# Binding a helical face of the chaperone Skp

The site considered here on Skp, a bacterial molecular chaperone, posed a problem of mixed chemistry. Its helices displayed aliphatic and aromatic side chains among glutamines and charges of both signs, so a binder had to cover nonpolar surface without stranding polar groups away from water.

Target sequence: MRHFLKVTLLAIILSAGSSTFAQTLKFGHIDSNKLLSIMPEKEQAQKQIQAAAAEYDAQIKAMREEYQTLVNSYVEKRETLSEAVRNNKEVEIQDLQNRMQQFDGFAQQELQKKQNELLKPIFDKASAAIKAVGAENGFIYVFDISTGVILFNSNNSVDVMPLVKTKLGIK

Starting 73-residue minibinder: SKEELRRQLAEAQQERAEVDAEHARASAEYANGEGGTDEFDDTIPRPDNILLLPIRRMRLDIKIFKLIKAIWR

Predicted structure:
Amino acid sequence: MRHFLKVTLLAIILSAGSSTFAQTLKFGHIDSNKLLSIMPEKEQAQKQIQAAAAEYDAQIKAMREEYQTLVNSYVEKRETLSEAVRNNKEVEIQDLQNRMQQFDGFAQQELQKKQNELLKPIFDKASAAIKAVGAENGFIYVFDISTGVILFNSNNSVDVMPLVKTKLGIK
Amino acid sequence: SKEELRRQLAEAQQERAEVDAEHARASAEYANGEGGTDEFDDTIPRPDNILLLPIRRMRLDIKIFKLIKAIWR
């Protein structure tokens, strides 16, 4: 009798311990670069960046054409010009070179600034959607696999791309 | 030497022609929305690439004139 009571008590303890078994952890993953590539806001930002780039390209082209006209005319006629006229033409060419170099730095800086201003809200929107999906669906982590730091994800990890697309209204 | 300067001038003129051809090709691709974006993190900012070629062309023009002036001396 004492051995049956001990075995029965042990079975009850094991059954009670089994009912406190740890809950399943829920992990997700997403390719954030792929998400960004399909967001409509990225297409709109690219169009605005393209328009700004075309504006700067047109100004560079105009300055280049002015420069080439000055230089070609001077090179062609140089041997027939007086020393004073040569000096004046070379000063004019140097002044245009300086303006071209100044515009070079300005155009690159302004285009980079425009890219940053237009892309930051898109990254923030994508991040917020991923976080909302993670919180709403009980994920402990949602890993970004776009960087290659995550070498493996099993079938137990959930690709949250469909959920994030739905959250963002992307088909 | 003037011979070396003429060699450098010829190389810069050739590079200028190559940059012009590449810029024309890149501009056509960018305008058509085919600007080389793919699924990888190769989202190179195509506006930067577009301006880099015209700016490089402009710098080559300046270099070419400086070489011509050096040869005149």
């Amino acid at each position: 009798m004492r051995h049956f009571l001990k075995v029965t008590l042990l079975a009850i303890i094991l059954s009670a311990g089994s009912s406190t078994f740890a809950q399943t952890l829920k992990f997700g993953h997403i390719d954030s670069n792929k998400l960004l590539s399909i967001m409509p806001e990225k297409e709109q930002a690219q169009k605005q960046i393209q328009a700004a780039a075309a504006e700067y390209d047109a100004q560079i082209k105009a300055m280049r054409e002015e420069y080439q006209t000055l230089v070609n005319s001077y090179v062609e006629k140089r041997e027939t010009l007086s020393e004073a006229v040569r000096n004046n033409k070379e000063v004019e060419i140097q002044d245009l070179q300086n303006r071209m170099q100044q515009f070079d730095g300005f155009a690159q800086q302004e285009l980079q600034k425009k890219q940053n201003e237009l892309l930051k809200p898109i990254f923030d929107k994508a991040s917020a959607a991923i976080k909302a999906v993670g919180a709403e669906n009980g994920f402990i982590y949602v890993f970004d696999i776009s960087t290659g730091v995550i070498l493996f994800n099993s079938n137990n990890s959930v690709d949250v791309m469909p959920l994030v697309k739905t959250k963002l209204g992307i088909k | 030497s003037k011979e070396e300067l003429r060699r450098q001038l010829a190389e810069a003129q050739q590079e200028r022609a190559e940059v012009d051809a590449e810029h024309a090709r890149a501009s056509a691709e960018y305008a058509n929305g085919e600007g080389g974006t793919d699924e990888f993190d190769d989202t190179i900012p195509r506006p930067d690439n577009i301006l880099l070629l015209p700016i490089r062309r402009m710098r080559l023009d300046i270099k070419i004139f400086k070489l011509i002036k050096a040869i005149w001396r």

All structures were computed, and each effect on binding was judged from a model's assessment of the predicted interface rather than measured. Substitutions refer to the binder, and each variant was built on and compared with the baseline, the best design up to that point.

## Nonpolar contacts along the second helix

F65W enlarged a ring on the binder's second helix that lay against the target's Val71, Tyr74 and Ile93. The variant was predicted to bind worse and was set aside. Tryptophan kept two of those partners but traded Val71 for the target's Glu90, suggesting that the larger ring fitted this nonpolar patch less well.

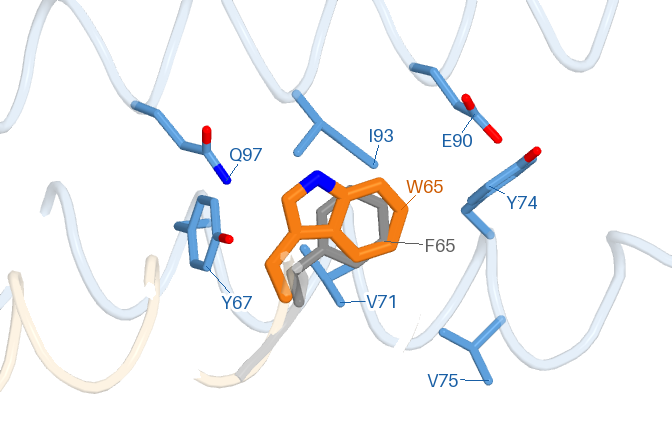
F65W is shown near the target's Val71, Tyr74, Glu90 and Ile93, with the old side chain gray, the new one orange and target residues blue. In every panel, a dashed line is a polar contact in that particular model; the discussion ignores those that don't recur across predictions.

R16K/L51S changed Arg16 on the first helix, which grazed the target's Gln68, and Leu51 on the second, which rested on the target's Tyr56 and Leu111. The predicted effect was negative. Lys16 sat near the target's Arg64, while Ser51 only brushed the target's Asp57. Charge repulsion, lost nonpolar packing or both may have been responsible.

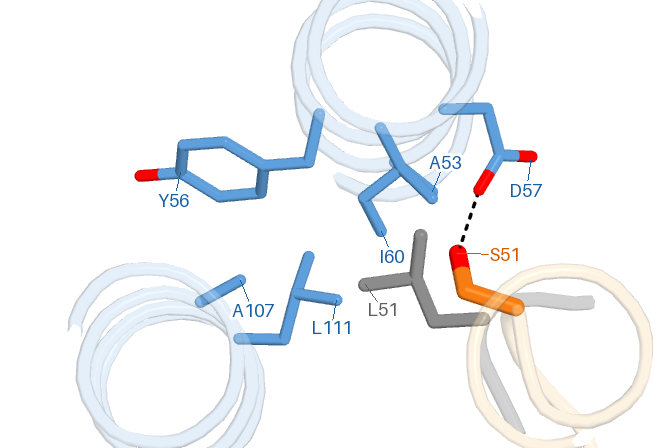
L51S is shown with the target's Tyr56, Asp57 and Leu111.

I62N/F65Y added polarity to the second helix, where Ile62 met the target's Gln97 and Gln101 and Phe65 covered the patch around its Tyr74. This pair was expected to be a far weaker binder. The variant could not be placed reliably on the target, so no new contacts could be read. Polar groups may have been costly to bury here, but neither substitution could be blamed alone.

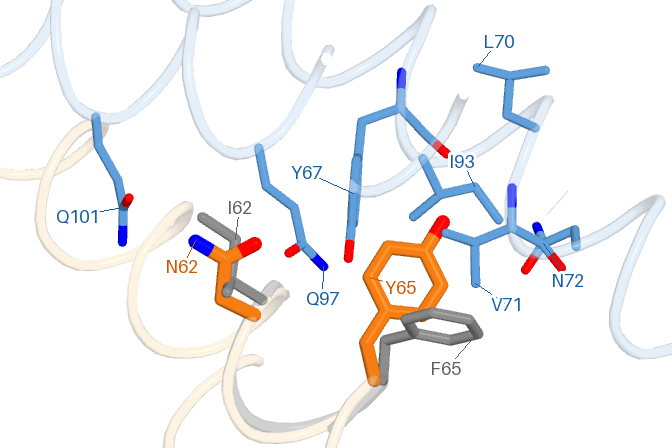
I62N/F65Y is overlaid on the baseline pose near the target's Val71, Ile93, Gln97 and Gln101.

## The charged middle and its flanks

R16L/M58D replaced Arg16, with its faint contact to the target's Gln68, and Met58, which reached from the second helix to the target's Ile60 and Met100. The combination was computed to be favorable and became the baseline. In a shifted pose, Leu16 skimmed the target's Arg64, and Asp58 lay against its Gln101 and, despite their shared charge, Asp104. The binder's Ser27 gained a hydrogen bond to the target's Asp57, while the binder's Arg59 lost its salt bridge to Asp104. Removing positive charge near Arg64 may have helped, but the contacts offered no clear explanation.

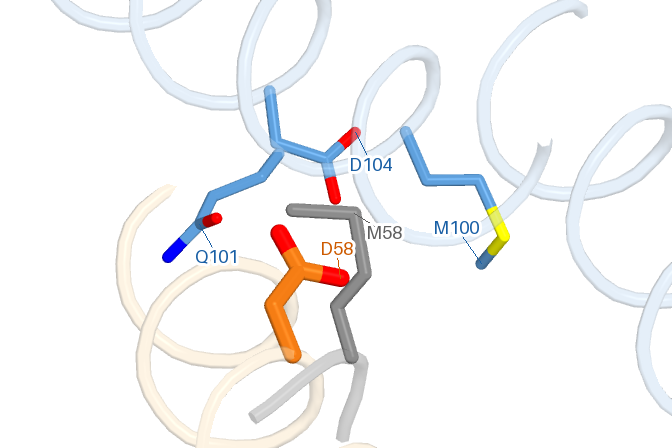
M58D is shown beside the target's Met100, Gln101 and Asp104, with the old binder overlaid on the new pose.

D20E/D61Y altered an aspartate on each helix. Both formed salt bridges with the target's Arg64, and Asp61 also contacted the target's Tyr67. The variant was predicted to bind worse. Glu20 retained its bridge, whereas Tyr61 hydrogen-bonded to Arg64 and extended to the target's Met100. The binder's His23 and Ser27 lost their hydrogen bonds to the target's Asp57, so the added packing perhaps failed to repay the lost polar interactions.

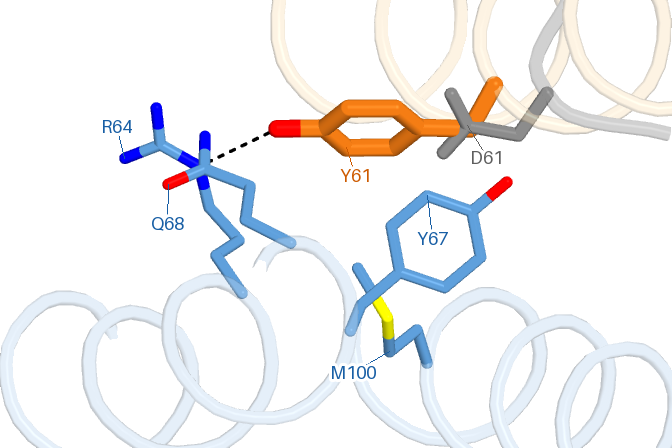
D61Y is shown among the target's Arg64, Tyr67, Gln68 and Met100.

In S27E/P47N, the first-helix serine had been hydrogen-bonded to the target's Asp57, and the second-helix proline had leaned on its Leu111 and Gln115. Predicted binding was about the same, and the baseline stayed. Glu27 formed a salt bridge with the target's Lys61 but also approached Asp57, so attraction and repulsion may have cancelled. Asn47 found no consistent partner.

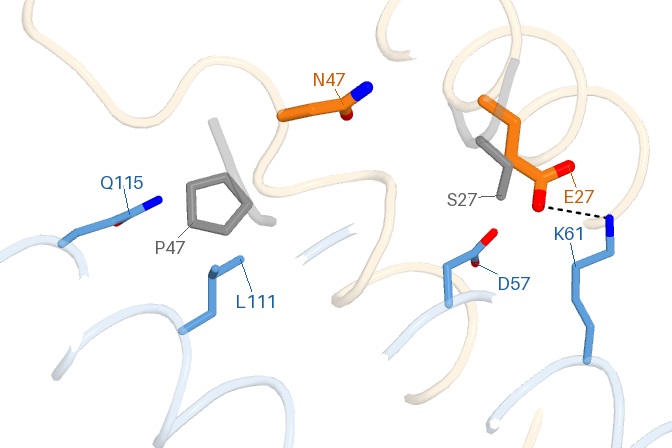
S27E/P47N is shown with the target's Asp57, Lys61, Leu111 and Gln115.

K66N replaced a second-helix lysine that had no lasting contact with the target. The predicted effect was positive, and the substitution was carried forward. Asn66 hydrogen-bonded to the target's Gln97, a natural pairing of amides. The pose also moved, giving the binder's Asp58 a salt bridge with the target's Arg64 while the first helix lost its hydrogen bonds to the target's Asp57. The benefit could have come from the new bond or the repositioning.

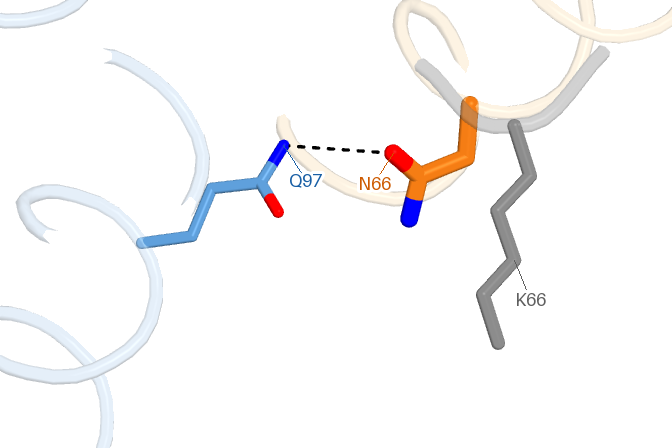
K66N is shown next to the target's Gln97.

## The loop and the early turns of the second helix

E39K/D48E reversed the charge of Glu39, a loop residue without a regular target partner, and lengthened Asp48, which lightly touched the target's Gln108 from the second helix. The pair was computed to be unfavorable. Lys39 remained unengaged, and Glu48 just reached the target's Gln115. Contacts elsewhere were both gained and lost, leaving the cause unclear.

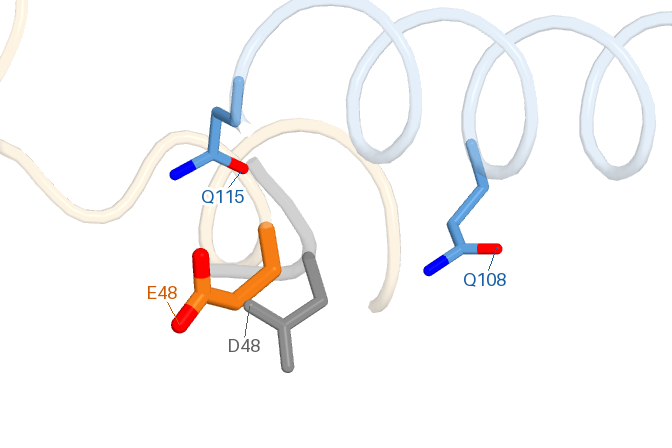
D48E is shown with the target's Gln108 and Gln115.

I44Q put an amide early in the second helix, where Ile44 made no persistent target contact. Binding was predicted to be essentially unchanged, and the substitution was not kept. Gln44 grazed the target's Gln50, and the binder's Pro47 left the target's Leu111. Position 44 probably contributed little in this pose.

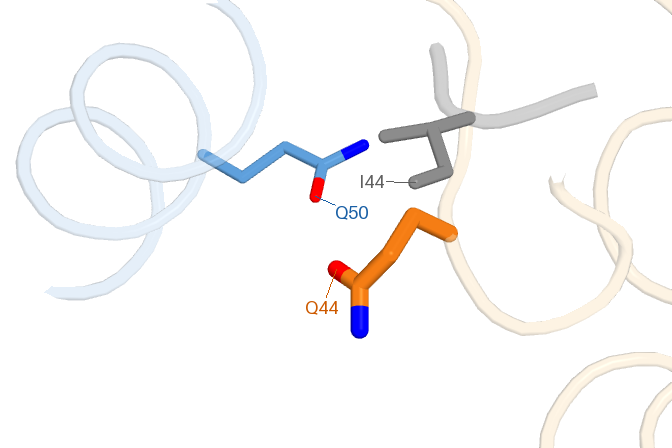
I44Q is shown near the target's Gln50, with the old binder overlaid on the new pose.

P47I/D61M introduced two nonpolar side chains on the second helix. Pro47 had touched the target's Leu111, Gln112 and Gln115, while Asp61 had rested on its Tyr67 and hydrogen-bonded to its Gln68. The predicted effect was neutral, leaving the baseline in place. Ile47 met the target's Gln46, Ile49 and Gln115, and Met61 lay along its Arg64, Tyr67 and Gln68. New packing may have offset the lost hydrogen bond.

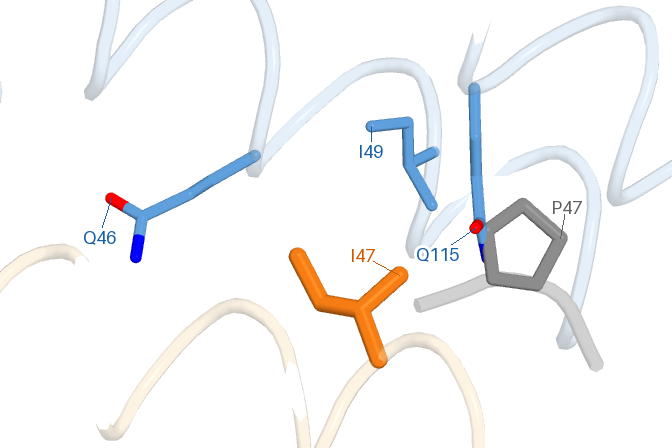
P47I is shown with the target's Gln46, Ile49 and Gln115, with the old binder overlaid on the new pose.

P45Q/P54A removed two prolines from the second helix. Pro45 had no stable target contact, and Pro54 made a backbone hydrogen bond with the target's Arg64. This variant was expected to be a stronger binder and became the baseline. Gln45 stayed free of the target, while Ala54 settled against the target's Ile60. The pose shifted, restoring bonds from the binder's Asp20, His23 and Tyr30 to the target's Arg64, Asp57 and Gln50, respectively. Because proline lacks the amide hydrogen used in helical hydrogen bonding, a more regular helix was a plausible cause, although neither substitution was tested alone.

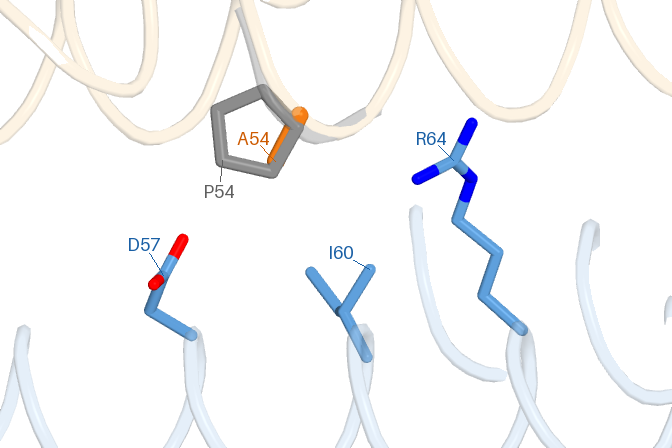
P54A is shown with the target's Asp57, Ile60 and Arg64.

## Around the target's Lys42, Arg64 and Leu119

F40L/L51H changed two nonpolar residues of the second helix. Phe40 had nestled among the target's Leu36, Ser37, Lys42, Leu119 and Phe123, and Leu51 against its Ala107, Gln108 and Leu111. The predicted effect was negative. Leu40 only skimmed Lys42 and Leu119, and His51 retained just Ala107. A smaller side chain at one site and a more polar one at the other probably loosened the packing.

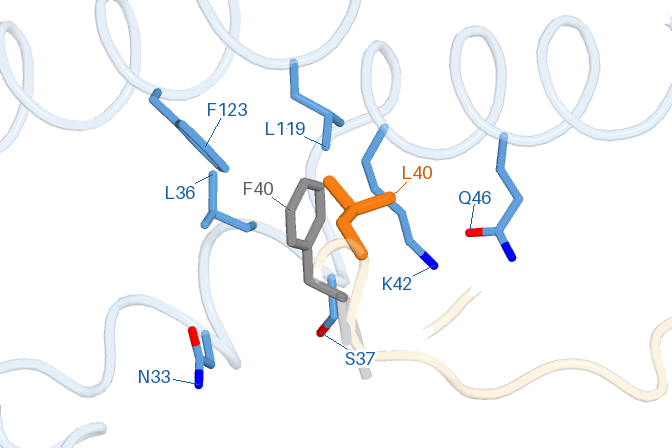
F40L is shown among the target's Leu36, Ser37, Lys42, Leu119 and Phe123.

D38V/D61P replaced the loop's Asp38, which had a backbone hydrogen bond with the target's Lys42, and Asp61, which paired with the target's Arg64 and lay on its Tyr67. The variant was predicted to bind far worse. Val38 merely brushed the target's Ser37, and Pro61 kept Tyr67 but lost the salt bridge. Since methionine had been tolerated at 61 in an earlier pose, helix distortion by proline seemed likelier than charge loss alone, though the loop substitution may also have mattered.

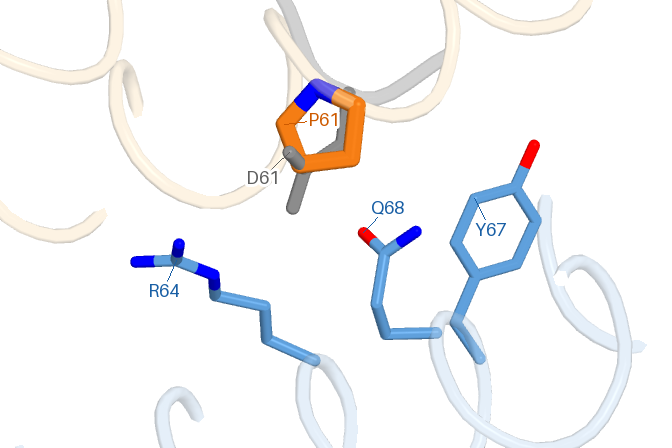
D61P is shown with the target's Arg64, Tyr67 and Gln68.

R57A trimmed a second-helix arginine that pressed against the target's Arg64, another positive charge. It was computed to make little difference and was not adopted. Ala57 scarcely reached Arg64, and the binder's Asp61 gained a hydrogen bond to the target's Gln68. Relief from repulsion may have balanced the loss of packing.

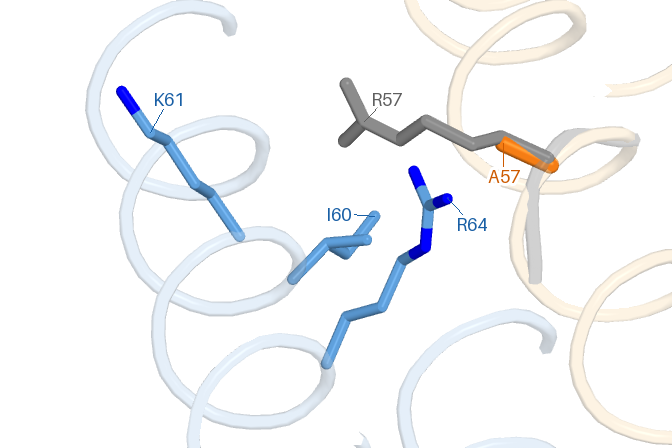
R57A is shown near the target's Ile60, Lys61 and Arg64.

D41L/I44T altered the start of the second helix. Asp41 had glanced off the target's Asn33, while Ile44 had contacted its Leu119 and made a backbone hydrogen bond with its Gln115. Predicted binding was similar, so the baseline stood. Leu41 had no settled partner and Thr44 lay against Gln115, suggesting that both positions were fairly tolerant.

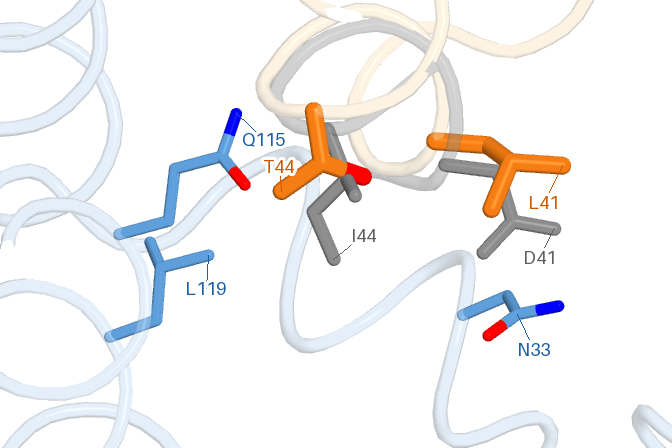
D41L/I44T is shown with the target's Asn33, Gln115 and Leu119.

## The interface as a whole

The best design carried R16L/P45Q/P54A/M58D/K66N. It was predicted to bind far better than the start, with a confidently modelled interface.

Final sequence: SKEELRRQLAEAQQELAEVDAEHARASAEYANGEGGTDEFDDTIQRPDNILLLAIRRDRLDIKIFNLIKAIWR

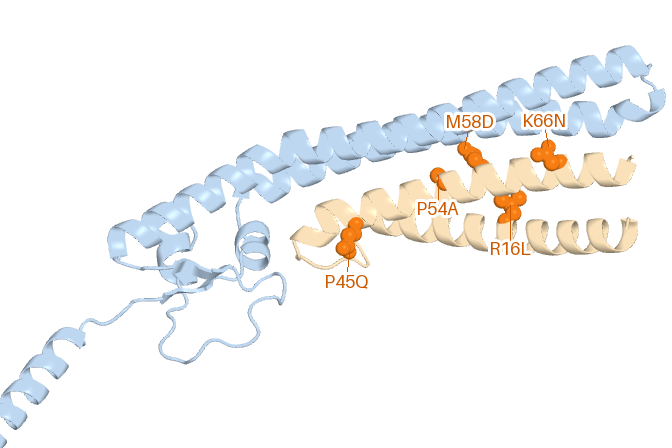
The final complex shows the target in pale blue and the binder in pale orange, with side chains that differ from the start as orange spheres.

The predictions favored nonpolar anchors spread along the binder's second helix: Phe40 by the target's Leu36 and Phe123, Leu51 by its Leu111, Ile62 by its Gln97 and Gln101, and Phe65 by its Val71, Tyr74 and Ile93. Of these, only the preference for phenylalanine over tryptophan at 65 was isolated. The binder's Ile55 and Trp72 added packing but were never varied.

In the middle, the favored design offered Asp20 and Asp61 to the target's Arg64, His23 to its Asp57, and a small Ala54 to its Ile60. Leu16 and Asp58 were favored as a pair. Asparagine was preferred to lysine at 66, although its hydrogen bond did not persist in the final pose. Binder positions 27, 41, 44, 47 and 57 appeared more permissive.

The predictions argued against shrinking the anchors or making them polar, against a bulkier ring at 65, and against variants with proline in the body of the second helix.